# Varying a nanobody against a Phenylobacterium GIY-YIG nuclease

The target is a GIY-YIG nuclease family protein from Phenylobacterium.

Target sequence: MQDFIELLGASGAAYRFRRRLTGTPHLPAAGNYVLVQETASGFKVLTVGASLDLSTLRPPSAARTGRRQSHLFTRLNIARAARTAEHEDLAANYQAARLVTDDA

Starting nanobody, numbered sequentially along the chain: QVQLQESGGGLVQAGDSLRLSCAASGRTSSIDYVGWFRQAPGKEREFVAGINWGRGYTHYADFVKGRFTISRDNVKNTVYLQMNSLKPEDTAVYYCAALVDLVGTTSASFYKYWGQGTQVTVSS

The predicted pose of the binder on its target:
Amino acid sequence: MQDFIELLGASGAAYRFRRRLTGTPHLPAAGNYVLVQETASGFKVLTVGASLDLSTLRPPSAARTGRRQSHLFTRLNIARAARTAEHEDLAANYQAARLVTDDA
Amino acid sequence: QVQLQESGGGLVQAGDSLRLSCAASGRTSSIDYVGWFRQAPGKEREFVAGINWGRGYTHYADFVKGRFTISRDNVKNTVYLQMNSLKPEDTAVYYCAALVDLVGTTSASFYKYWGQGTQVTVSS
């Protein structure tokens, strides 16, 4: 599985995410994240999210035999305005994904 | 289950235009995104342009600077890359690639379906 993915928003902007390995601590910083599932046809974005603290996210465990593997990717984004704008831009492009934010 | 075939490459002079085509066959209803990548000798594949199959959102690399336009014909299952004002640094093999379930990325490693490539050579 790749260490990075650059995802495109509806605006045409590209956003770089780093894969979070299971068991590796993350900085307790705000940012954006995506959950990506391996599929028979490639990859699928399951979740587009924003978090006040990326360290609270739990990367998926290794998939059991016969189940699809998922991967958590994160992007540091401390400024709320930028984090919200990027979340909305990605959400507009990934309308089938689950949308999650904790900054209510 | 998706096959892609590029065409339209060739040798041209700086300032000329070319139109590349990417014809899709097989399970084309499952395509969500088509991207064009290019690879010059000794360089990594780099994203050029892409188009969302359903919604039609388009994306362009910064080096394109409005010179290239991507479009699609869903009846013919074909994506076009119109390349204007070509420069010698545009010389590369151009590949089309398709995503299923992923609605766009500049990261080539996430594309499962690839064409064979078409050579574009721009002489000064």
């Amino acid at each position: 599985m790749q260490d990075f993915i650059e995802l495109l928003g509806a605006s045409g902007a590209a956003y770089r995410f780093r894969r979070r390995l299971t068991g590796t601590p993350h900085l307790p910083a705000a940012g954006n994240y995506v959950l990506v599932q391996e599929t028979a046809s490639g990859f699928k974005v399951l979740t587009v999210g924003a978090s006040l603290d990326l360290s609270t996210l739990r990367p998926p465990s290794a998939a059991r035999t016969g189940r699809r593997q998922s991967h958590l990717f994160t992007r540091l984004n401390i400024a709320r305005a930028a984090r919200t704008a990027e979340h909305e831009d990605l959400a507009a492009n990934y309308q089938a994904a689950r949308l999650v934010t904790d900054d209510a | 289950q998706v096959q892609l075939q590029e065409s339209g490459g060739g040798l041209v002079q700086a300032g000329d235009s070319l139109r590349l085509s990417c014809a899709a066959s097989g399970r084309t209803s499952s395509i969500d995104y088509v991207g064009w990548f290019r690879q010059a000798p000794g360089k990594e594949r780099e994203f050029v342009a892409g188009i969302n199959w359903g919604r039609g959102y388009t994306h362009y690399a910064d080096f394109v600077k409005g010179r290239f336009t991507i479009s699609r014909d869903n009846v013919k299952n074909t994506v076009y890359l119109q390349m204007n004002s070509l420069k010698p640094e545009d010389t590369a093999v151009y590949y089309c690639a398709a995503l299923v379930d992923l609605v766009g990325t500049t990261s080539a490693s996430f594309y499962k379906y690839w064409g064979q490539g078409t050579q574009v050579t721009v002489s000064s």

All structures and binding effects here were predicted by computer, and none was measured.

## 1. L102F

L102F, in the nanobody's CDR3, left computed binding about level. Leu102 had rested against target Phe43, Val45 and Tyr94, and the larger ring also reached Ile5, Leu7, Val36 and Lys44. This largely hydrophobic patch had room for phenylalanine, but the contacts did not explain why wider coverage brought no gain. The starting design remained the incumbent.

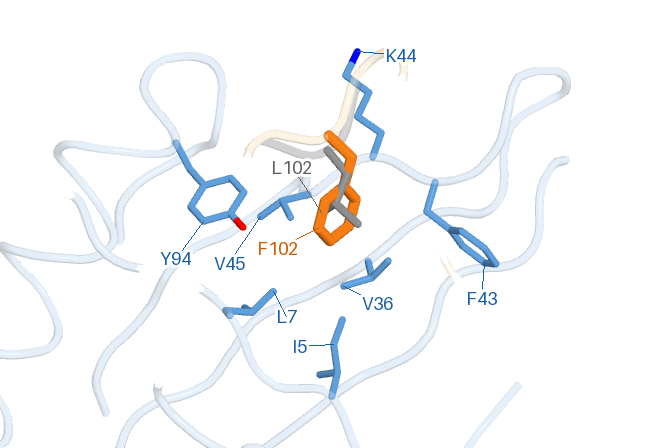
L102F amid target Ile5, Leu7, Val36, Phe43, Lys44, Val45 and Tyr94, with the old side chain gray, the new one orange and target residues blue. These views use one predicted model apiece and draw its polar contacts as dashes; some don't hold up in repeat predictions, and the text doesn't count them.

## 2. Y33F + F110L

Y33F + F110L came out far ahead in the prediction and became the incumbent. In CDR1, Tyr33 had only grazed target Leu8, whereas Phe33, lacking the hydroxyl, settled against it. In CDR3, Leu110 kept the old ring's contacts with target Ile5 and Phe43 but let go of Met1 and Gln2.

Nanobody His59 moved its hydrogen bond from the target backbone at Gly9 to Gly12, and CDR3 lost backbone bonds to target Asn93 and Tyr94. A better hydrophobic fit may have outweighed those losses, though neither substitution was tested alone.

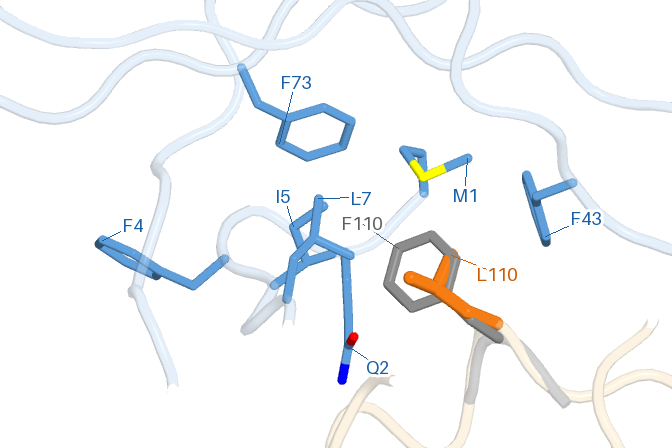
F110L beside target Met1, Gln2, Ile5 and Phe43.

## 3. L102F + V103G

With L102F + V103G, the modelled interface improved, and both were carried forward. Leu102 had been only lightly touching target Leu7, Phe43, Val45 and Tyr94, and Phe102 engaged them all firmly. Gly103 gave up most of valine's contact with target Asn93 and Tyr94, while nanobody Gly104 regained its backbone hydrogen bond to Tyr94.

A more flexible loop may have helped the ring settle. L102F alone had been neutral in a different background, however, so the credit belonged to the pair.

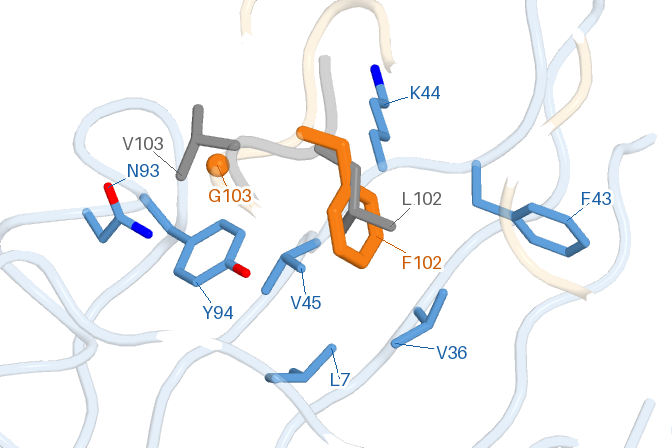
L102F and V103G with target Leu7, Phe43, Val45, Asn93 and Tyr94.

## 4. S107K + K112R

Computed binding fell steeply with S107K + K112R, and the incumbent stayed. Ser107 had touched target Ile5 and hydrogen-bonded to the backbone of Glu6; lysine merely lay against Glu6. Arg112 stayed near target Ser41 and Gly42 but lost Lys112's bond to the Ala40 backbone. These CDR3 sites probably depended on accurate reach to backbone atoms, which longer side chains missed. In CDR2, Tyr57 also lost its hold on target Leu8, Gly12 and Asn93.

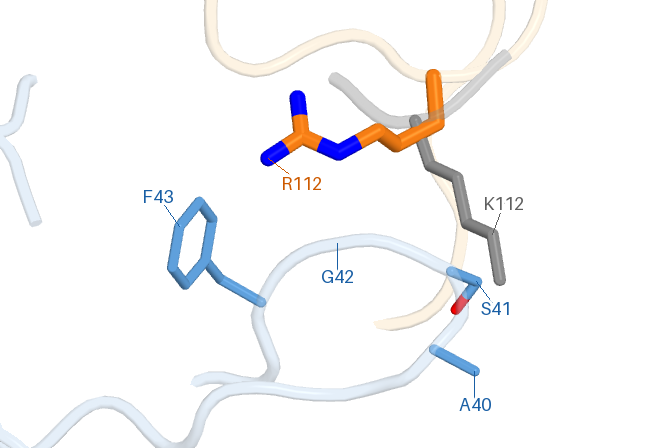
K112R next to target Ala40, Ser41, Gly42 and Phe43.

## 5. R55N + L110K

R55N + L110K was a much poorer predicted binder and was dropped. In CDR2, Asn55 formed a hydrogen bond to target Asn93, which arginine had only brushed. Lys110 still lay against target Ile5 and Phe43 but lost leucine's contact with Met1. A charge in that greasy patch was the likelier culprit, although Tyr57 of the nanobody also shed contacts again.

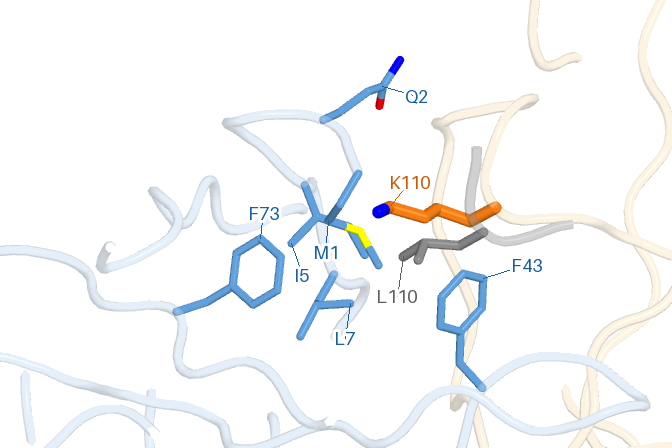
L110K near target Met1, Ile5, Leu7 and Phe43.

## 6. T105N

T105N alone fell far behind in the prediction and was set aside. Thr105, in CDR3, had hydrogen-bonded to the backbone of Glu6 in a target strand. The asparagine variant could not be placed reliably, so its contacts were unknown. Threonine's short, branched side chain may have positioned its hydroxyl in a way that a longer amide could not copy.

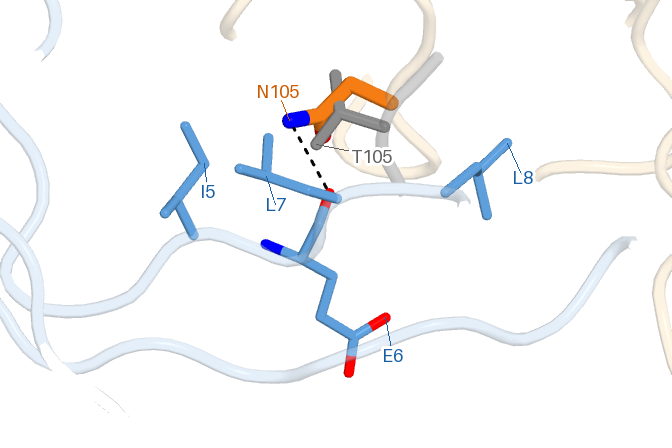
T105N alongside target Ile5, Glu6, Leu7 and Leu8.

## 7. G103D + Y113K

G103D + Y113K was expected to reduce affinity sharply and was not kept. Both CDR3 residues had been peripheral, Gly103 skimming target Asn93 and Tyr94, and Tyr113 skimming Ser41. No trustworthy arrangement of the complex emerged. A carboxylate beside the hydrophobic patch could have been costly, or the tyrosine could have been supporting the loop.

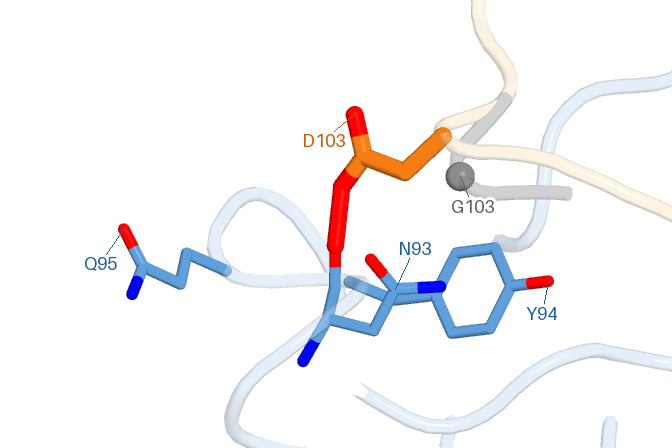
G103D by target Asn93, Tyr94 and Gln95.

## 8. Y57N + G103Y

The modelled interface deteriorated badly under Y57N + G103Y, leaving the incumbent in place. Tyr57 had covered target Leu8, Ala10, Gly12 and Asn93, with a hydrogen bond to the last. The small, polar asparagine retained only a faint touch on Ala10, and nanobody His59 lost its bond to target Gly12. Tyr103 added contact with target Asn93 and Tyr94, but losing the broad CDR2 ring plausibly mattered more.

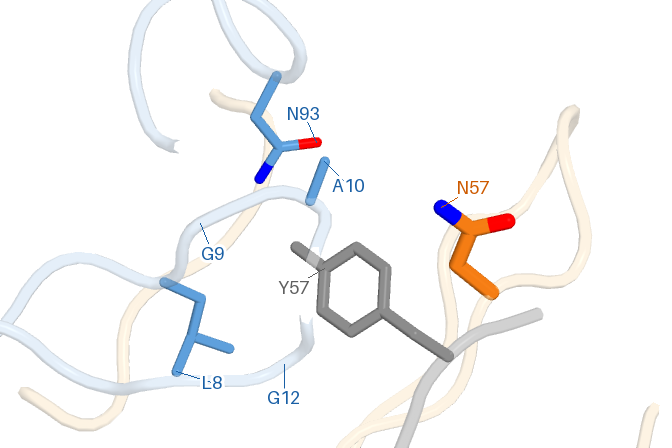
Y57N facing target Leu8, Gly9, Ala10, Gly12 and Asn93.

## 9. F102W

F102W drove computed binding far down, so phenylalanine stayed. Tryptophan kept the contacts with target Leu7, Phe43 and Val45 and added Val36 and Lys44, but lost Tyr94. Nanobody Tyr57 also slipped from target Leu8, Gly12 and Asn93. The double ring may have been too bulky to fit without shifting the rest of the interface.

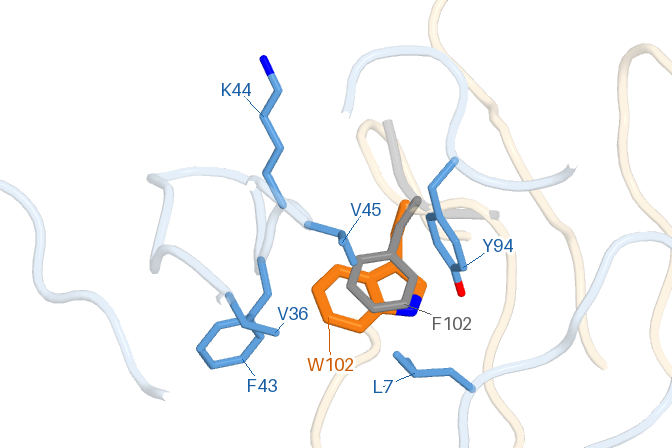
F102W among target Leu7, Val36, Phe43, Lys44, Val45 and Tyr94.

## 10. G104E

G104E produced a far poorer predicted binder and was discarded. The backbone of Gly104 had hydrogen-bonded to target Tyr94 and to the backbone of Leu8. With glutamate, the binding geometry was too uncertain to read. A long, charged side chain probably suited this close approach poorly, especially near the target's acidic Glu6.

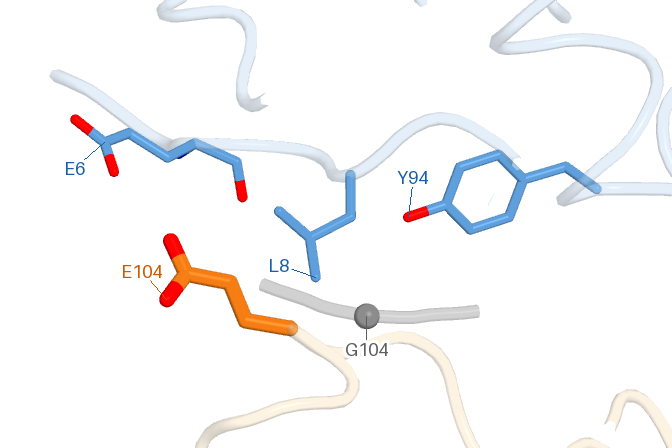
G104E with target Glu6, Leu8 and Tyr94.

## 11. G103R + S109T

G103R + S109T came out behind in the prediction and was not adopted. Arg103 leaned on target Asn93 and Tyr94, which glycine had scarcely reached, and bonded to the Asn93 backbone. Further along CDR3, Thr109 replaced serine's simple contact with target Gln2 with a hydrogen bond. These apparent gains did not explain the decline, though restraining and partly burying an arginine can be costly.

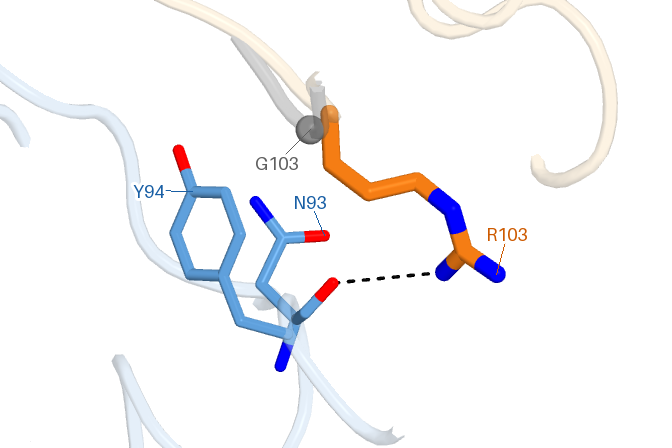
G103R beside target Asn93 and Tyr94.

## 12. F102M + S109N

Computed binding went down with F102M + S109N, and the incumbent held. Methionine kept only target Phe43, giving up the ring's contacts with Leu7, Val45 and Tyr94. Asn109 stayed against target Gln2 and added a hydrogen bond to it. The slender methionine probably underfilled the hydrophobic patch, at a cost that a peripheral polar bond could not repay.

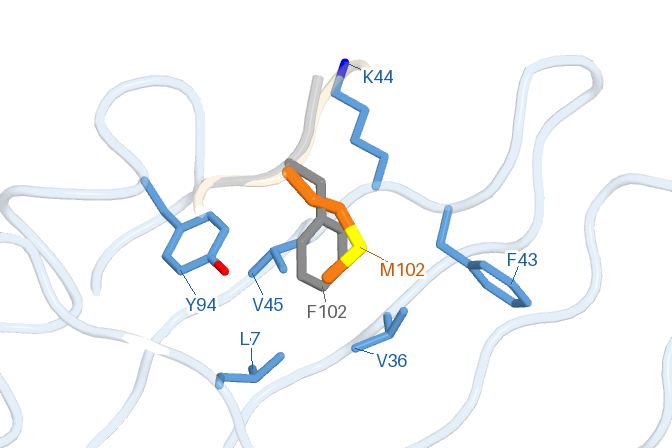
F102M amid target Leu7, Val36, Phe43, Lys44, Val45 and Tyr94.

## 13. G103V + G104P

G103V + G104P left the modelled interface about as good as before, so the glycines were retained. Val103 reached target Leu7, Val45 and Tyr94. Pro104 preserved the backbone bond with target Leu8 and nestled against Leu8, Asn93 and Tyr94, but lost glycine's bond to Tyr94.

Nanobody Asn52 gained bonds to target Asn93 while Tyr57 lost contacts, so gains and losses may have cancelled. Position 104 evidently could accept a compact ring, at least beside valine.

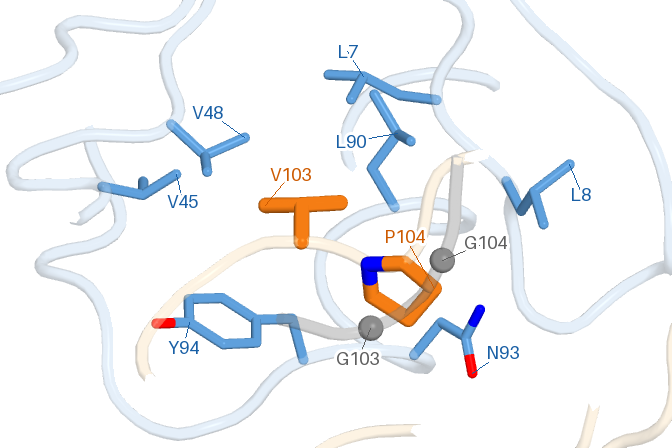
G103V and G104P with target Leu7, Leu8, Val45, Asn93 and Tyr94.

## 14. T106S

T106S was expected to reduce affinity and was rejected. Serine kept both the backbone and side-chain hydrogen bonds that this CDR3 position made with target Glu6, but lost threonine's snug contact with that residue. The missing methyl group probably supplied that contact and helped keep the loop extended along the target strand. Nanobody Tyr57 loosened too, although the previous variant had absorbed the same loss.

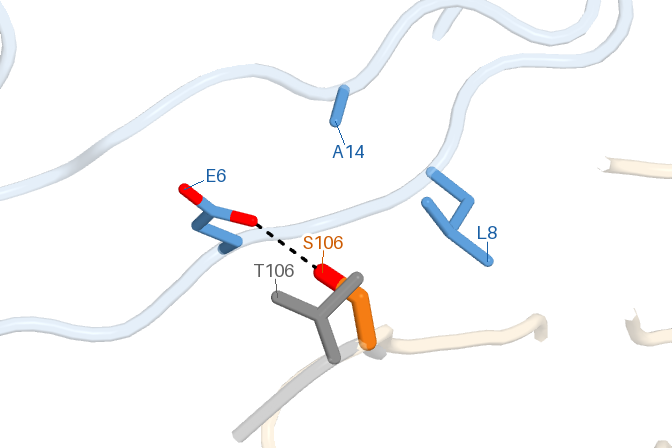
T106S near target Glu6, Leu8 and Ala14.

## 15. V100K + G104L

V100K + G104L trailed far behind in the prediction and went no further. Val100, in CDR3, had sat against target Ser41, while Gly104 bonded through its backbone to target Leu8 and Tyr94. The new complex could not be modelled with confidence. Leucine, like glutamate, may have projected too far where proline had fitted, but the lysine could also have been responsible.

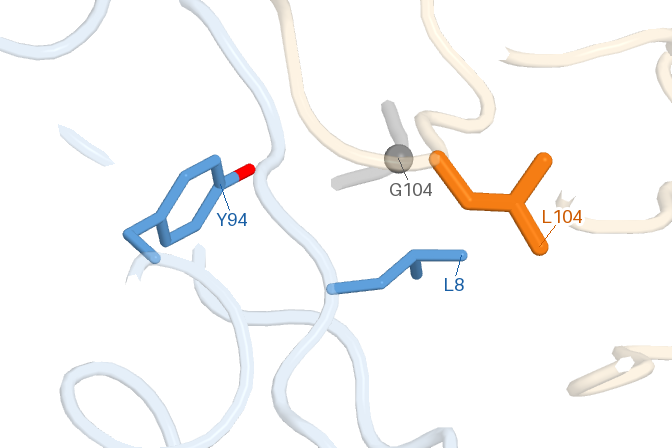
G104L with target Leu8 and Tyr94.

## 16. Y57F

Y57F was a better predicted binder and became the incumbent. Phenylalanine preserved the ring's contacts with target Leu8, Ala10, Gly12 and Asn93, giving up only the hydrogen bond to Asn93. The backbone of nanobody Gly103 now bonded to that target residue instead. This single substitution suggested that the ring was the useful part, and that the hydroxyl's bond had not repaid the cost of shedding its water.

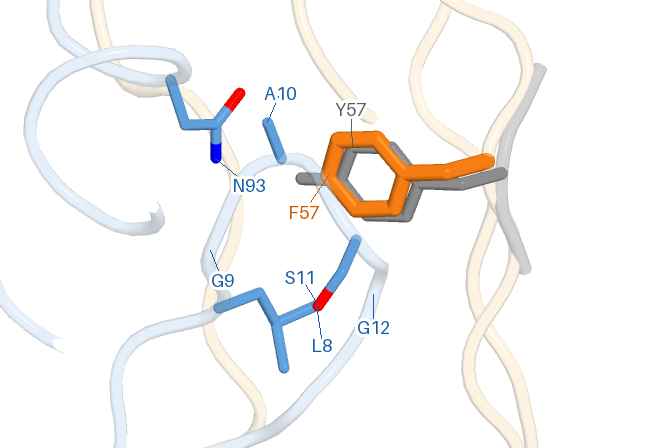
Y57F against target Leu8, Gly9, Ala10, Gly12 and Asn93.

## 17. D101Y + S107D

The modelled interface deteriorated with D101Y + S107D, and neither was kept. Asp101 had hovered near target Ser41, Phe43 and Lys44; tyrosine lay against Lys44 and made a backbone bond with Val45. Asp107 retained serine's bond to the target Glu6 backbone but lost contact with Ile5.

Nanobody Thr106 lost its backbone pairing with Glu6, and Phe102 and Leu110 lost target Lys44 and Met1, respectively. A negative charge near Glu6 may have unsettled the loop, though the tyrosine's share was unknown.

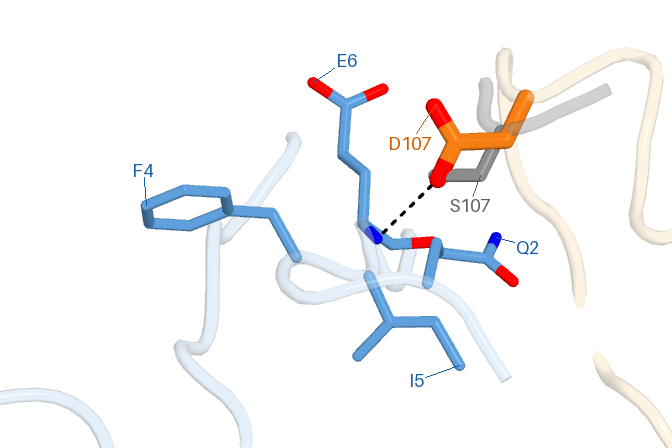
S107D beside target Gln2, Phe4, Ile5 and Glu6.

## What this target wants

The best design was variant 16, carrying Y33F + Y57F + L102F + V103G + F110L. It came out far ahead of the start in the prediction, with a confidently modelled interface.

Final nanobody: QVQLQESGGGLVQAGDSLRLSCAASGRTSSIDFVGWFRQAPGKEREFVAGINWGRGFTHYADFVKGRFTISRDNVKNTVYLQMNSLKPEDTAVYYCAALVDFGGTTSASLYKYWGQGTQVTVSS

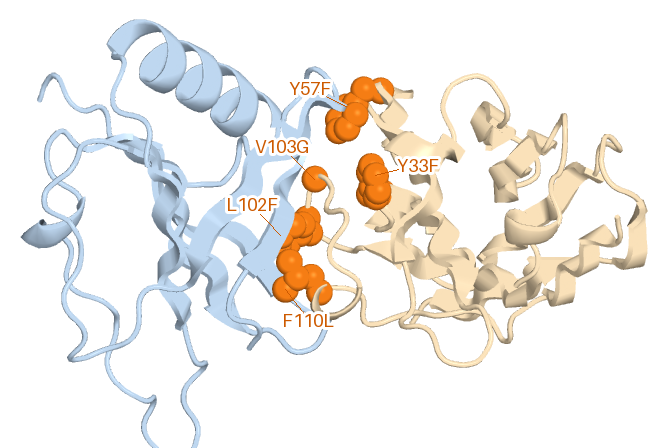
The final complex, with the target pale blue, the nanobody pale orange and side chains that differ from the start shown as orange spheres.

The predictions favored hydrophobic side chains of the right size. Nanobody position 102 did best with phenylalanine against target Leu7, Phe43, Lys44, Val45 and Tyr94, while Leu110 covered Met1, Ile5 and Phe43. Around target Leu8, the favored design used Phe33 and Phe57, supported by His59 and its bond to the Gly12 backbone. Only at position 57 was the benefit of removing a hydroxyl isolated.

The predictions also favored compact CDR3 residues along the target's Ile5 to Leu8 strand. Glycines at 103 and 104 bonded through their backbones to target Asn93, Leu8 and Tyr94, with valine plus proline a comparable alternative. Thr105, Thr106 and Ser107 offered short hydroxyl side chains to target Glu6, chiefly its backbone. At the edges, nanobody Ser109 met target Gln2, Val100 met Ser41, and Lys112 reached the Ala40 backbone.

The predictions argued against tryptophan at 102, glutamate at 104 and the tested replacements for either threonine. With less certainty, because they came in pairs, they also disfavored methionine at 102, leucine at 104, loss of the ring at 57 and charges at 103, 107 or 110. Extra hydrogen bonds often failed to raise computed binding, so the predictions favored preserving hydrophobic fit and backbone pairing first.